# Designing a nanobody against a Mesorhizobium protein

The target is a hydantoinase B/oxoprolinase domain-containing protein from an unclassified Mesorhizobium.

Target sequence: MPGVPDEVIRACHDAIESAAAPFGATRVRVSSAGLVRQLSRDTISAPVEVSIDYVRQGSVETRQAPIKCELNATGSVIGLT

Starting nanobody, numbered sequentially along its chain: QVQLQESGGGLVQPGGSLRLSCAASGRTSSSDIKSWFRQAPGKEREFVAVAFGSDGLTFYADSVQGRFTVSRDDAKNTVYLQMNSLKPEDTAVYYCAILKFNNSGKEIIYWGQGTQVTVSA

Every structure and every effect on binding described here is computed, not measured.

## 1. What does I33L+V50F+F52Y do?

The design scores far below its parent, the starting nanobody, which stays in place. In the parent, binder F52 rests against target A19, A20 and F23, binder V50 also meets F23, and binder I33 grazes target A19 and L80. The variant cannot be placed reliably, so crowding around the target helix is only a possible explanation.

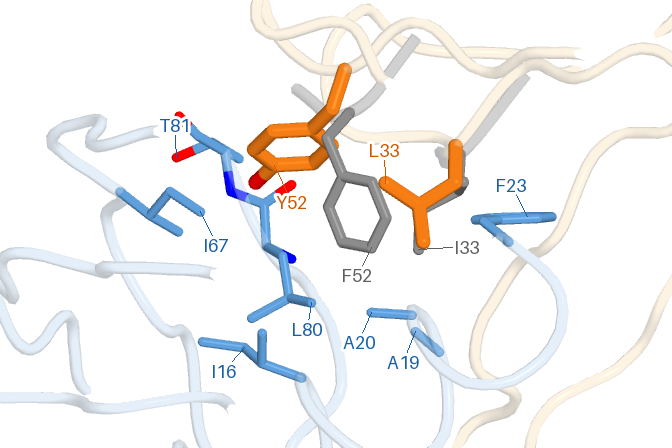
F52Y and I33L near target A19, A20, F23 and L80, with old side chains in gray, new ones in orange and target residues in blue. Dashes in these pictures mark polar contacts in a single prediction; the text counts only contacts that most of the models share.

## 2. How does F52D+T58N fare?

It is strongly disfavored by the calculation, and no dependable binding geometry emerges. Aspartate replaces the binder ring that covered target A19, A20 and F23, and a charge probably suits that nonpolar patch poorly. Binder T58 had bonded to target R63 through its backbone, which asparagine could in principle also do.

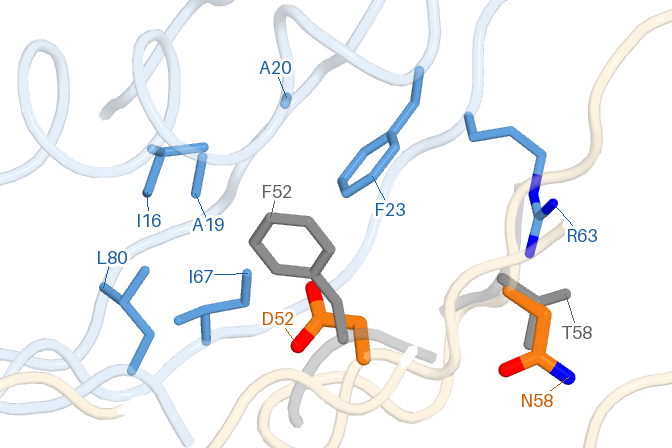
F52D and T58N, overlaid on the parent's pose, near target A19, F23 and R63.

## 3. What happens with F52Y+F101L?

The pair is predicted to impair binding severely, again leaving the pose uncertain. It alters two hydrophobic contacts at once: binder F52 on the target helix, and binder F101 on target I78 and L80. Either the added hydroxyl or the lost ring could be responsible.

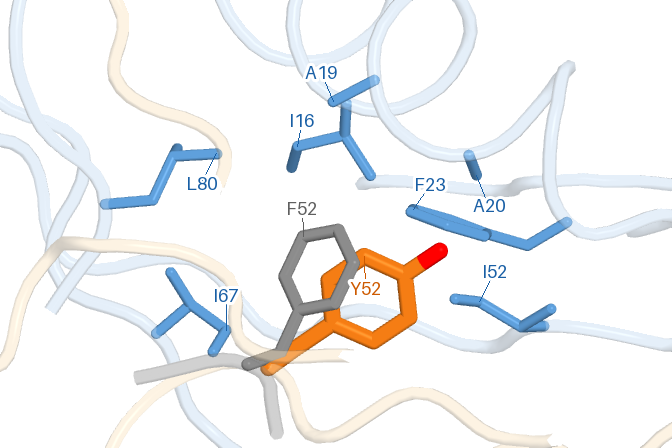
F52Y beside target A19, A20, F23 and I52.

## 4. Where does S30R+G56A+E107L land?

It scores above the starting nanobody and becomes the parent. Binder position 107 trades a hydrogen bond to target S18 for packing on A19, and binder F101 picks up target V77. The side chains at binder 30 and 56 remain peripheral. Leucine plausibly suits the alanine-rich helix better than glutamate does, though its effect is not isolated.

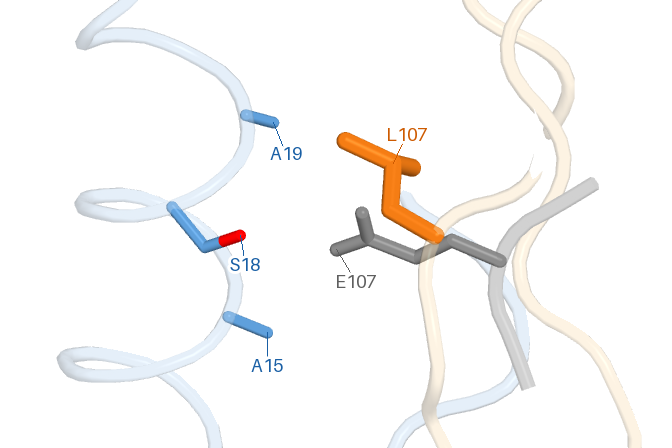
E107L beside target A15, S18 and A19.

## 5. What comes of G53S+S104R?

This design is predicted to bind more tightly, and both changes carry forward. Where binder G53 only brushed the target, serine packs on target T81 and hydrogen-bonds to its backbone. Binder R104 merely grazes target S76, as serine did, and binder F101 lets go of target V77. The new bond is a tempting explanation, but either change could contribute.

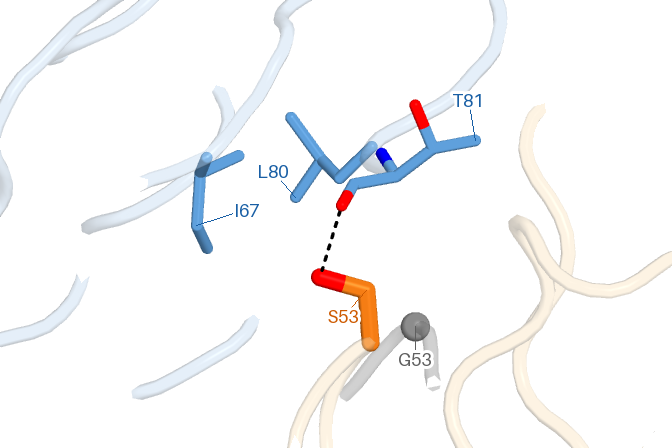
G53S near target I67, L80 and T81.

## 6. How does S35N+S53G compare?

It scores about level with the parent, which is kept. Binder position 53 loses its bond to target T81, and binder 35, F37 and L99 come away from target F23. New packing may compensate, with binder F47 on target P22, binder F59 on target F23 and binder L107 on target S18. The serine's bond seems dispensable in this combination.

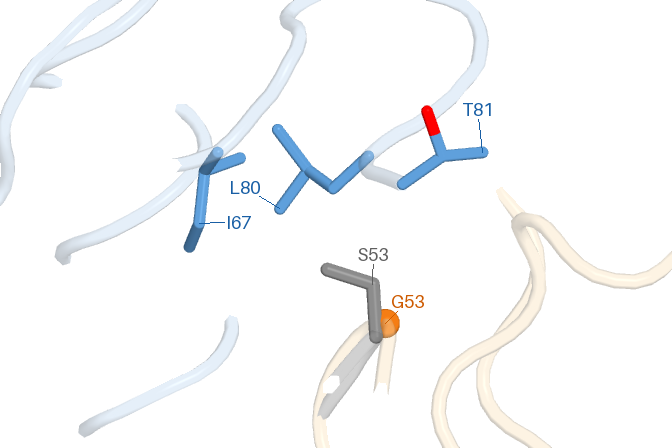
S53G near target I67, L80 and T81.

## 7. What is the effect of F52V+G105K?

Predicted binding is much weaker. Valine fails to cover target A19, A20 and F23, probably because it is too short. Binder K105 gains packing on target S76, but binder S31 loses target L80, and binder N103 loses its backbone bond to target N72.

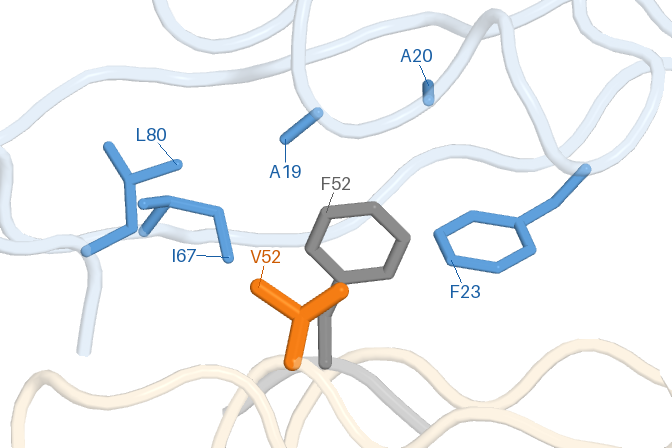
F52V near target A19, A20, F23 and L80.

## 8. What follows from R30S+A56G+R104S?

Restoring these starting residues scores below the parent. None of the three positions had more than a glancing contact, and binder Q65 even gains a hydrogen bond to target R56, so the contacts do not explain the drop. Still, R30, A56 and R104 appear useful as a group, and they stay.

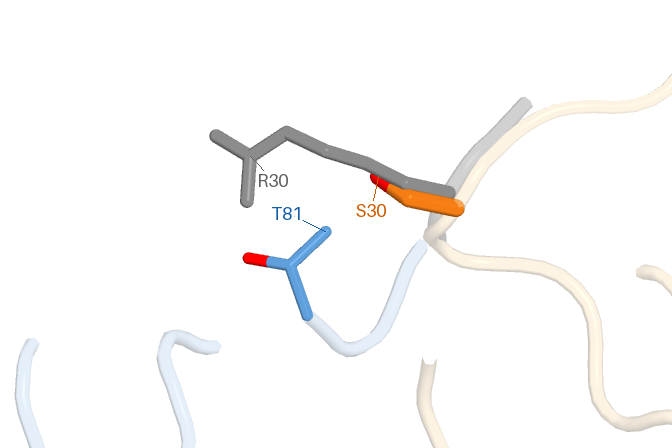
R30S beside target T81.

## 9. How does F52I+S53R+L57I turn out?

The calculation disfavors it. Binder R53 keeps the bond to target T81 and adds one to the backbone of P66. However, isoleucine at binder 52 finds no lasting contact, binder 57 loses target I52, and binder T58 loses its backbone bond to target R63. These losses probably outweigh the gain.

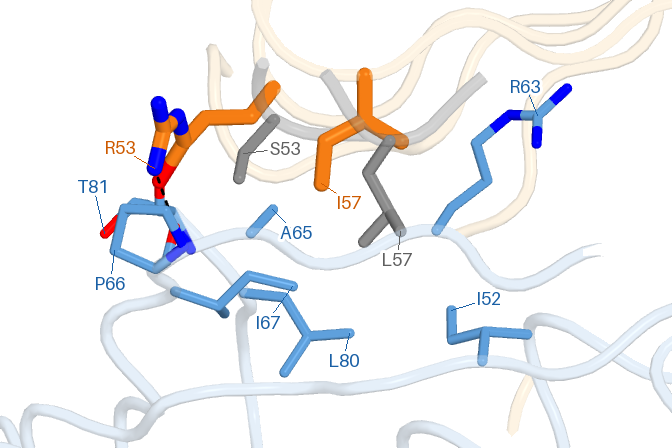
L57I and S53R near target I52, A65, P66 and T81.

## 10. What does S35T+T58S+L107I do?

These conservative changes are predicted to improve binding, giving a new parent. The three positions keep their respective target partners, F23, R63 and A19, although binder 58 now bonds only through its backbone.

Elsewhere, binder S53 gains a bond to the backbone of target L80, while binder F59 and the backbone of Y60 engage target R56. Binder F52 gives up target A19, and F59 gives up target I52. The pattern suggests that the interface has settled a little differently.

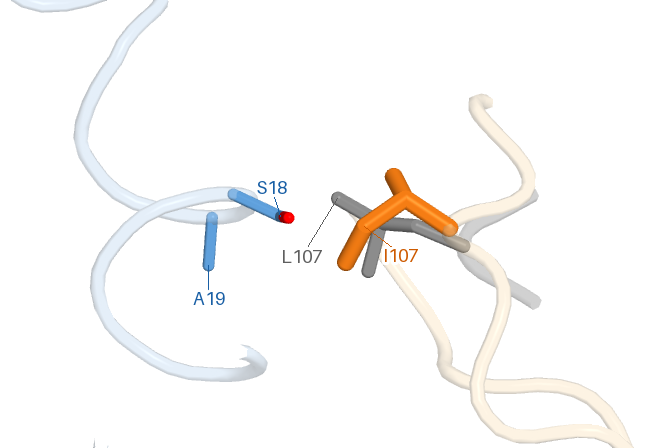
L107I beside target S18 and A19.

## 11. Where does F59L+F101L land?

It falls far below the parent. Binder L59 touches target F23 and Y54 but loses R56 and R63. Binder L101 stays on the target stretch from V77 to L80 but loses A15. Flat rings may span these sites better than branched leucines, particularly against arginine, whose planar tip can stack on an aromatic face.

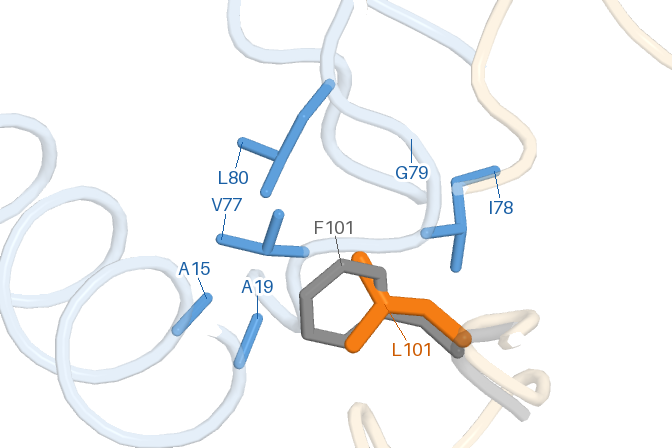
F101L among target A15, V77, I78 and L80.

## 12. What happens with S53H+S54D+F59V?

The design is predicted to bind far more weakly. Binder V59 retains only target Y54, binder H53 lacks serine's bonds to the backbone of target L80 and T81, and binder D54 has no stable partner. Losing the ring's contact with the target arginines is again a plausible part of the cost.

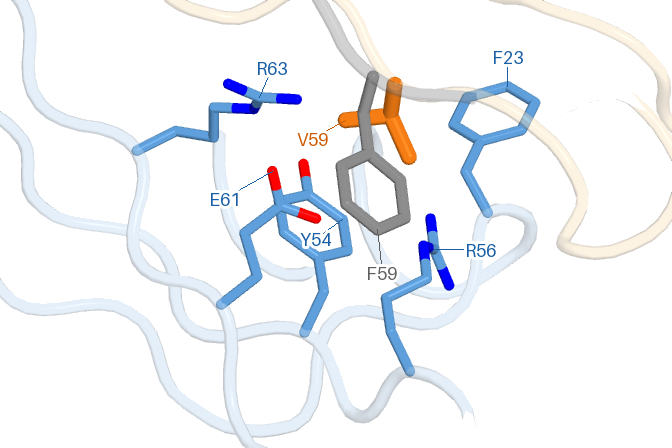
F59V near target Y54, R56 and R63.

## 13. How does L57F+I107T fare?

This pair is heavily disfavored by the calculation. Binder F57 actually touches more of the target, adding V50, I52 and I67. But binder T107 leaves target A19, and binder F37, F59 and F101 lose target F23, R56 and V77, respectively. The larger ring may displace its neighbors, or threonine may be too polar for the helix.

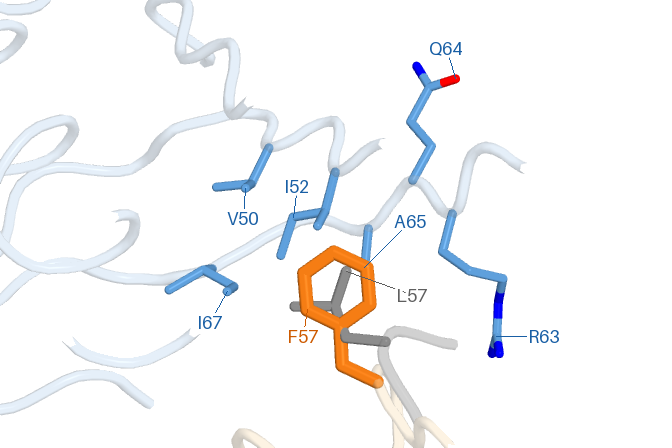
L57F among target V50, I52, A65 and I67.

## 14. What comes of T35S+S54R+N103S?

It scores above the parent and takes its place. Binder S54 only skimmed the target, whereas arginine lies along target A65 and I67 and hydrogen-bonds to the backbone of P66 and T81. Its long chain offers both packing and donors for backbone carbonyls. Binder 35 and 103 keep their contacts, making R54 the likeliest contributor, though it is not tested alone.

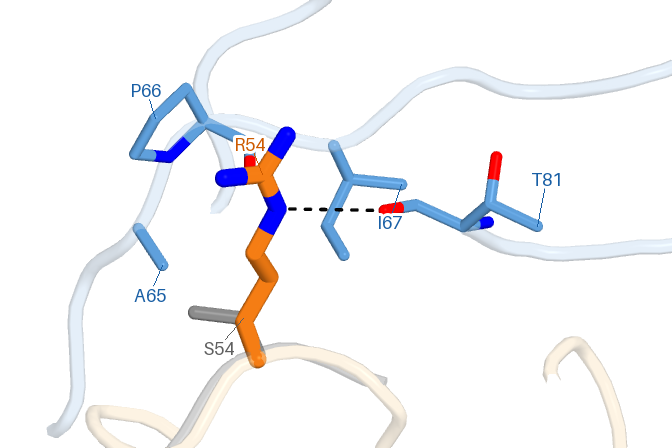
S54R beside target A65, P66, I67 and T81.

## 15. What is the effect of S35W+F59N+I107M?

Together they are predicted to impair binding greatly. Binder N59 hydrogen-bonds to target R56 and the backbone of F23, but no longer packs on either arginine. Binder W35 touches target F23 while binder I33 and F52 lose it, suggesting that tryptophan crowds them out. Binder M107 also loses target A19.

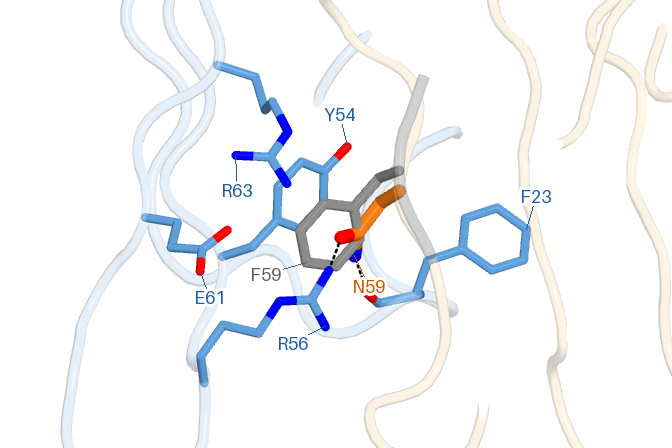
F59N near target F23, Y54, R56 and R63.

## 16. How does R30G+S58P+S103D compare?

It scores far below the parent. Proline has no amide hydrogen and restricts the backbone, which may explain why binder 58 loses its bond to target R63. Binder G30 leaves target T81, and binder S53 and R54 lose part of their bonding. Binder D103 keeps the backbone bond to target N72.

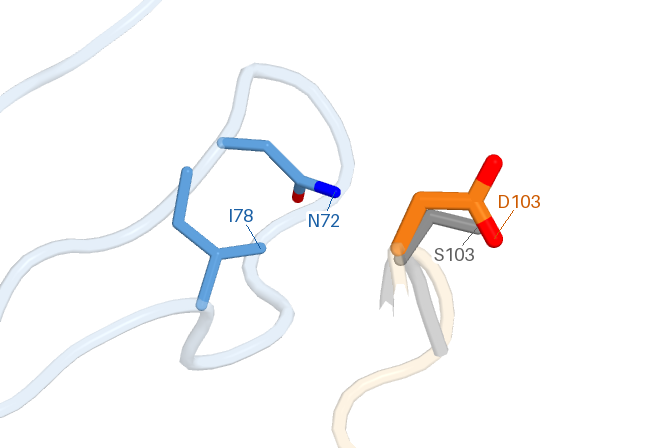
S103D near target N72 and I78.

## 17. What follows from V50M+S103R+I107V?

Predicted binding is essentially unchanged, so the parent stays. Binder M50, F37 and F47 gain target P22, perhaps offsetting the departure of binder I33, S35 and F37 from target F23. Binder V107 loses target A19 as binder F52 regains it. Binder R103 bonds to target N72 through its backbone, just as asparagine, serine and aspartate did.

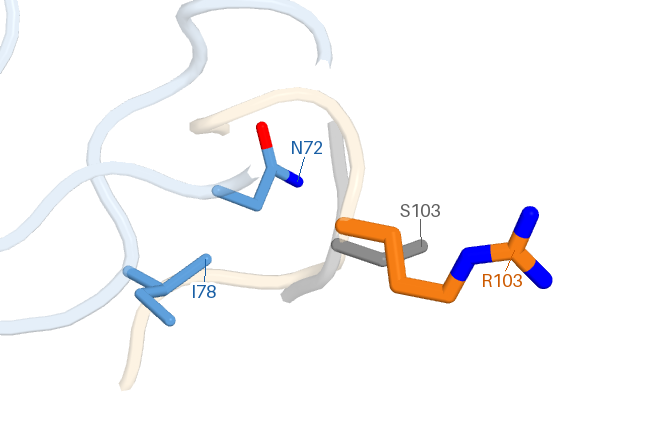
S103R near target N72 and I78.

## 18. How does S31M+V50L+F59Y turn out?

The calculation strongly disfavors it. Binder L50 still meets target F23, but binder I33, S35 and F52 no longer do. Binder Y59 loses target R63, and binder M31 exchanges target L80 for E70 and T81. Each change adds bulk, and any of them might disturb the fit.

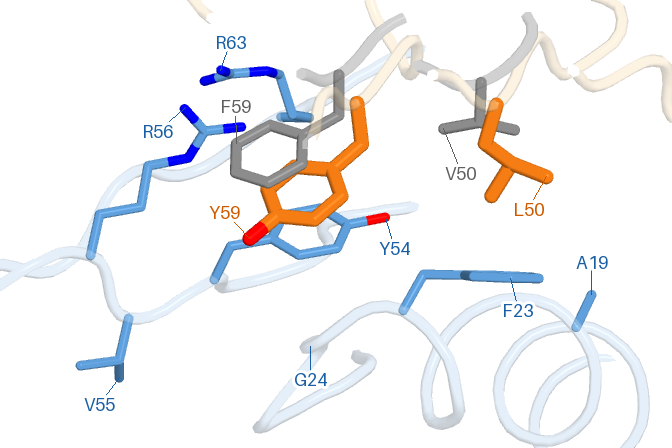
F59Y and V50L near target F23, Y54, R56 and R63.

## 19. What does S58T+I107L do?

The design is predicted to bind much more weakly, and the parent is retained. Binder T58 keeps its backbone bond to target R63, while binder L107 holds target A19 but loses S18. Binder R30, R54 and L57 lose target T81, A65 and Q64, respectively. These modest shifts hardly explain so large a drop, but its direction agrees with design 10 in favoring S58 and I107 as a pair.

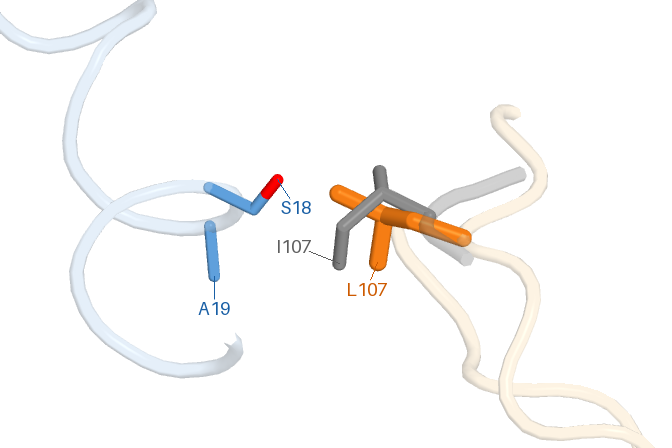
I107L beside target S18 and A19.

## What does this target want from a binder?

Design 14 is the best overall, scoring far above the start with a confidently modelled interface. It carries S30R+G53S+S54R+G56A+T58S+N103S+S104R+E107I.

Final sequence: QVQLQESGGGLVQPGGSLRLSCAASGRTSRSDIKSWFRQAPGKEREFVAVAFSRDALSFYADSVQGRFTVSRDDAKNTVYLQMNSLKPEDTAVYYCAILKFNSRGKIIIYWGQGTQVTVSA

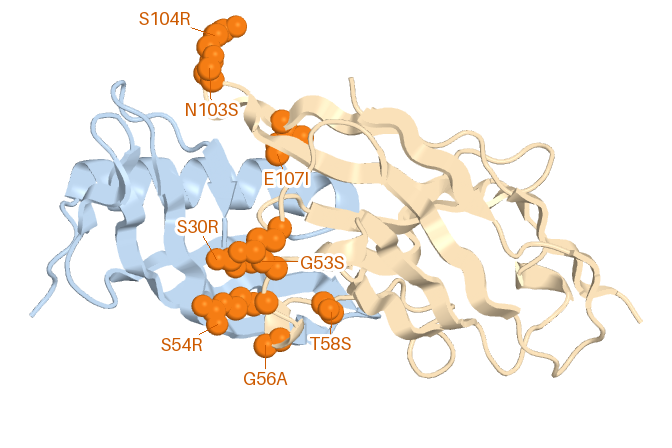
The final complex, with the target in pale blue, the binder in pale orange and side chains that differ from the start as orange spheres.

The predictions favor a hydrophobic center around target F23, formed by binder I33, S35, F37, F47, V50, F52 and L99. They also favor phenylalanine at three binder positions: 52 against target A20, F23 and I52; 59 against target Y54, R56 and R63; and 101 against target A15, V77, I78 and L80. Every design replacing one of these rings scores lower, although each carries other changes too.

Around that center, the favored binder has S53 and R54 bonding to the target backbone at P66, L80 and T81, and L57 lying along the target strand from R63 to I67. It pairs a small serine at 58 with a nonpolar isoleucine at 107, which covers target S18 and A19. Binder 103 contacts target N72 through its backbone and appears more tolerant, while binder R30, A56 and R104 are collectively worth keeping.

The calculations argue against shrinking the three rings or making them polar, and suggest avoiding proline at binder 58 and bulky aromatics at 35 and 57. Added contacts, even hydrogen bonds, do not guarantee better predicted binding when established packing is lost.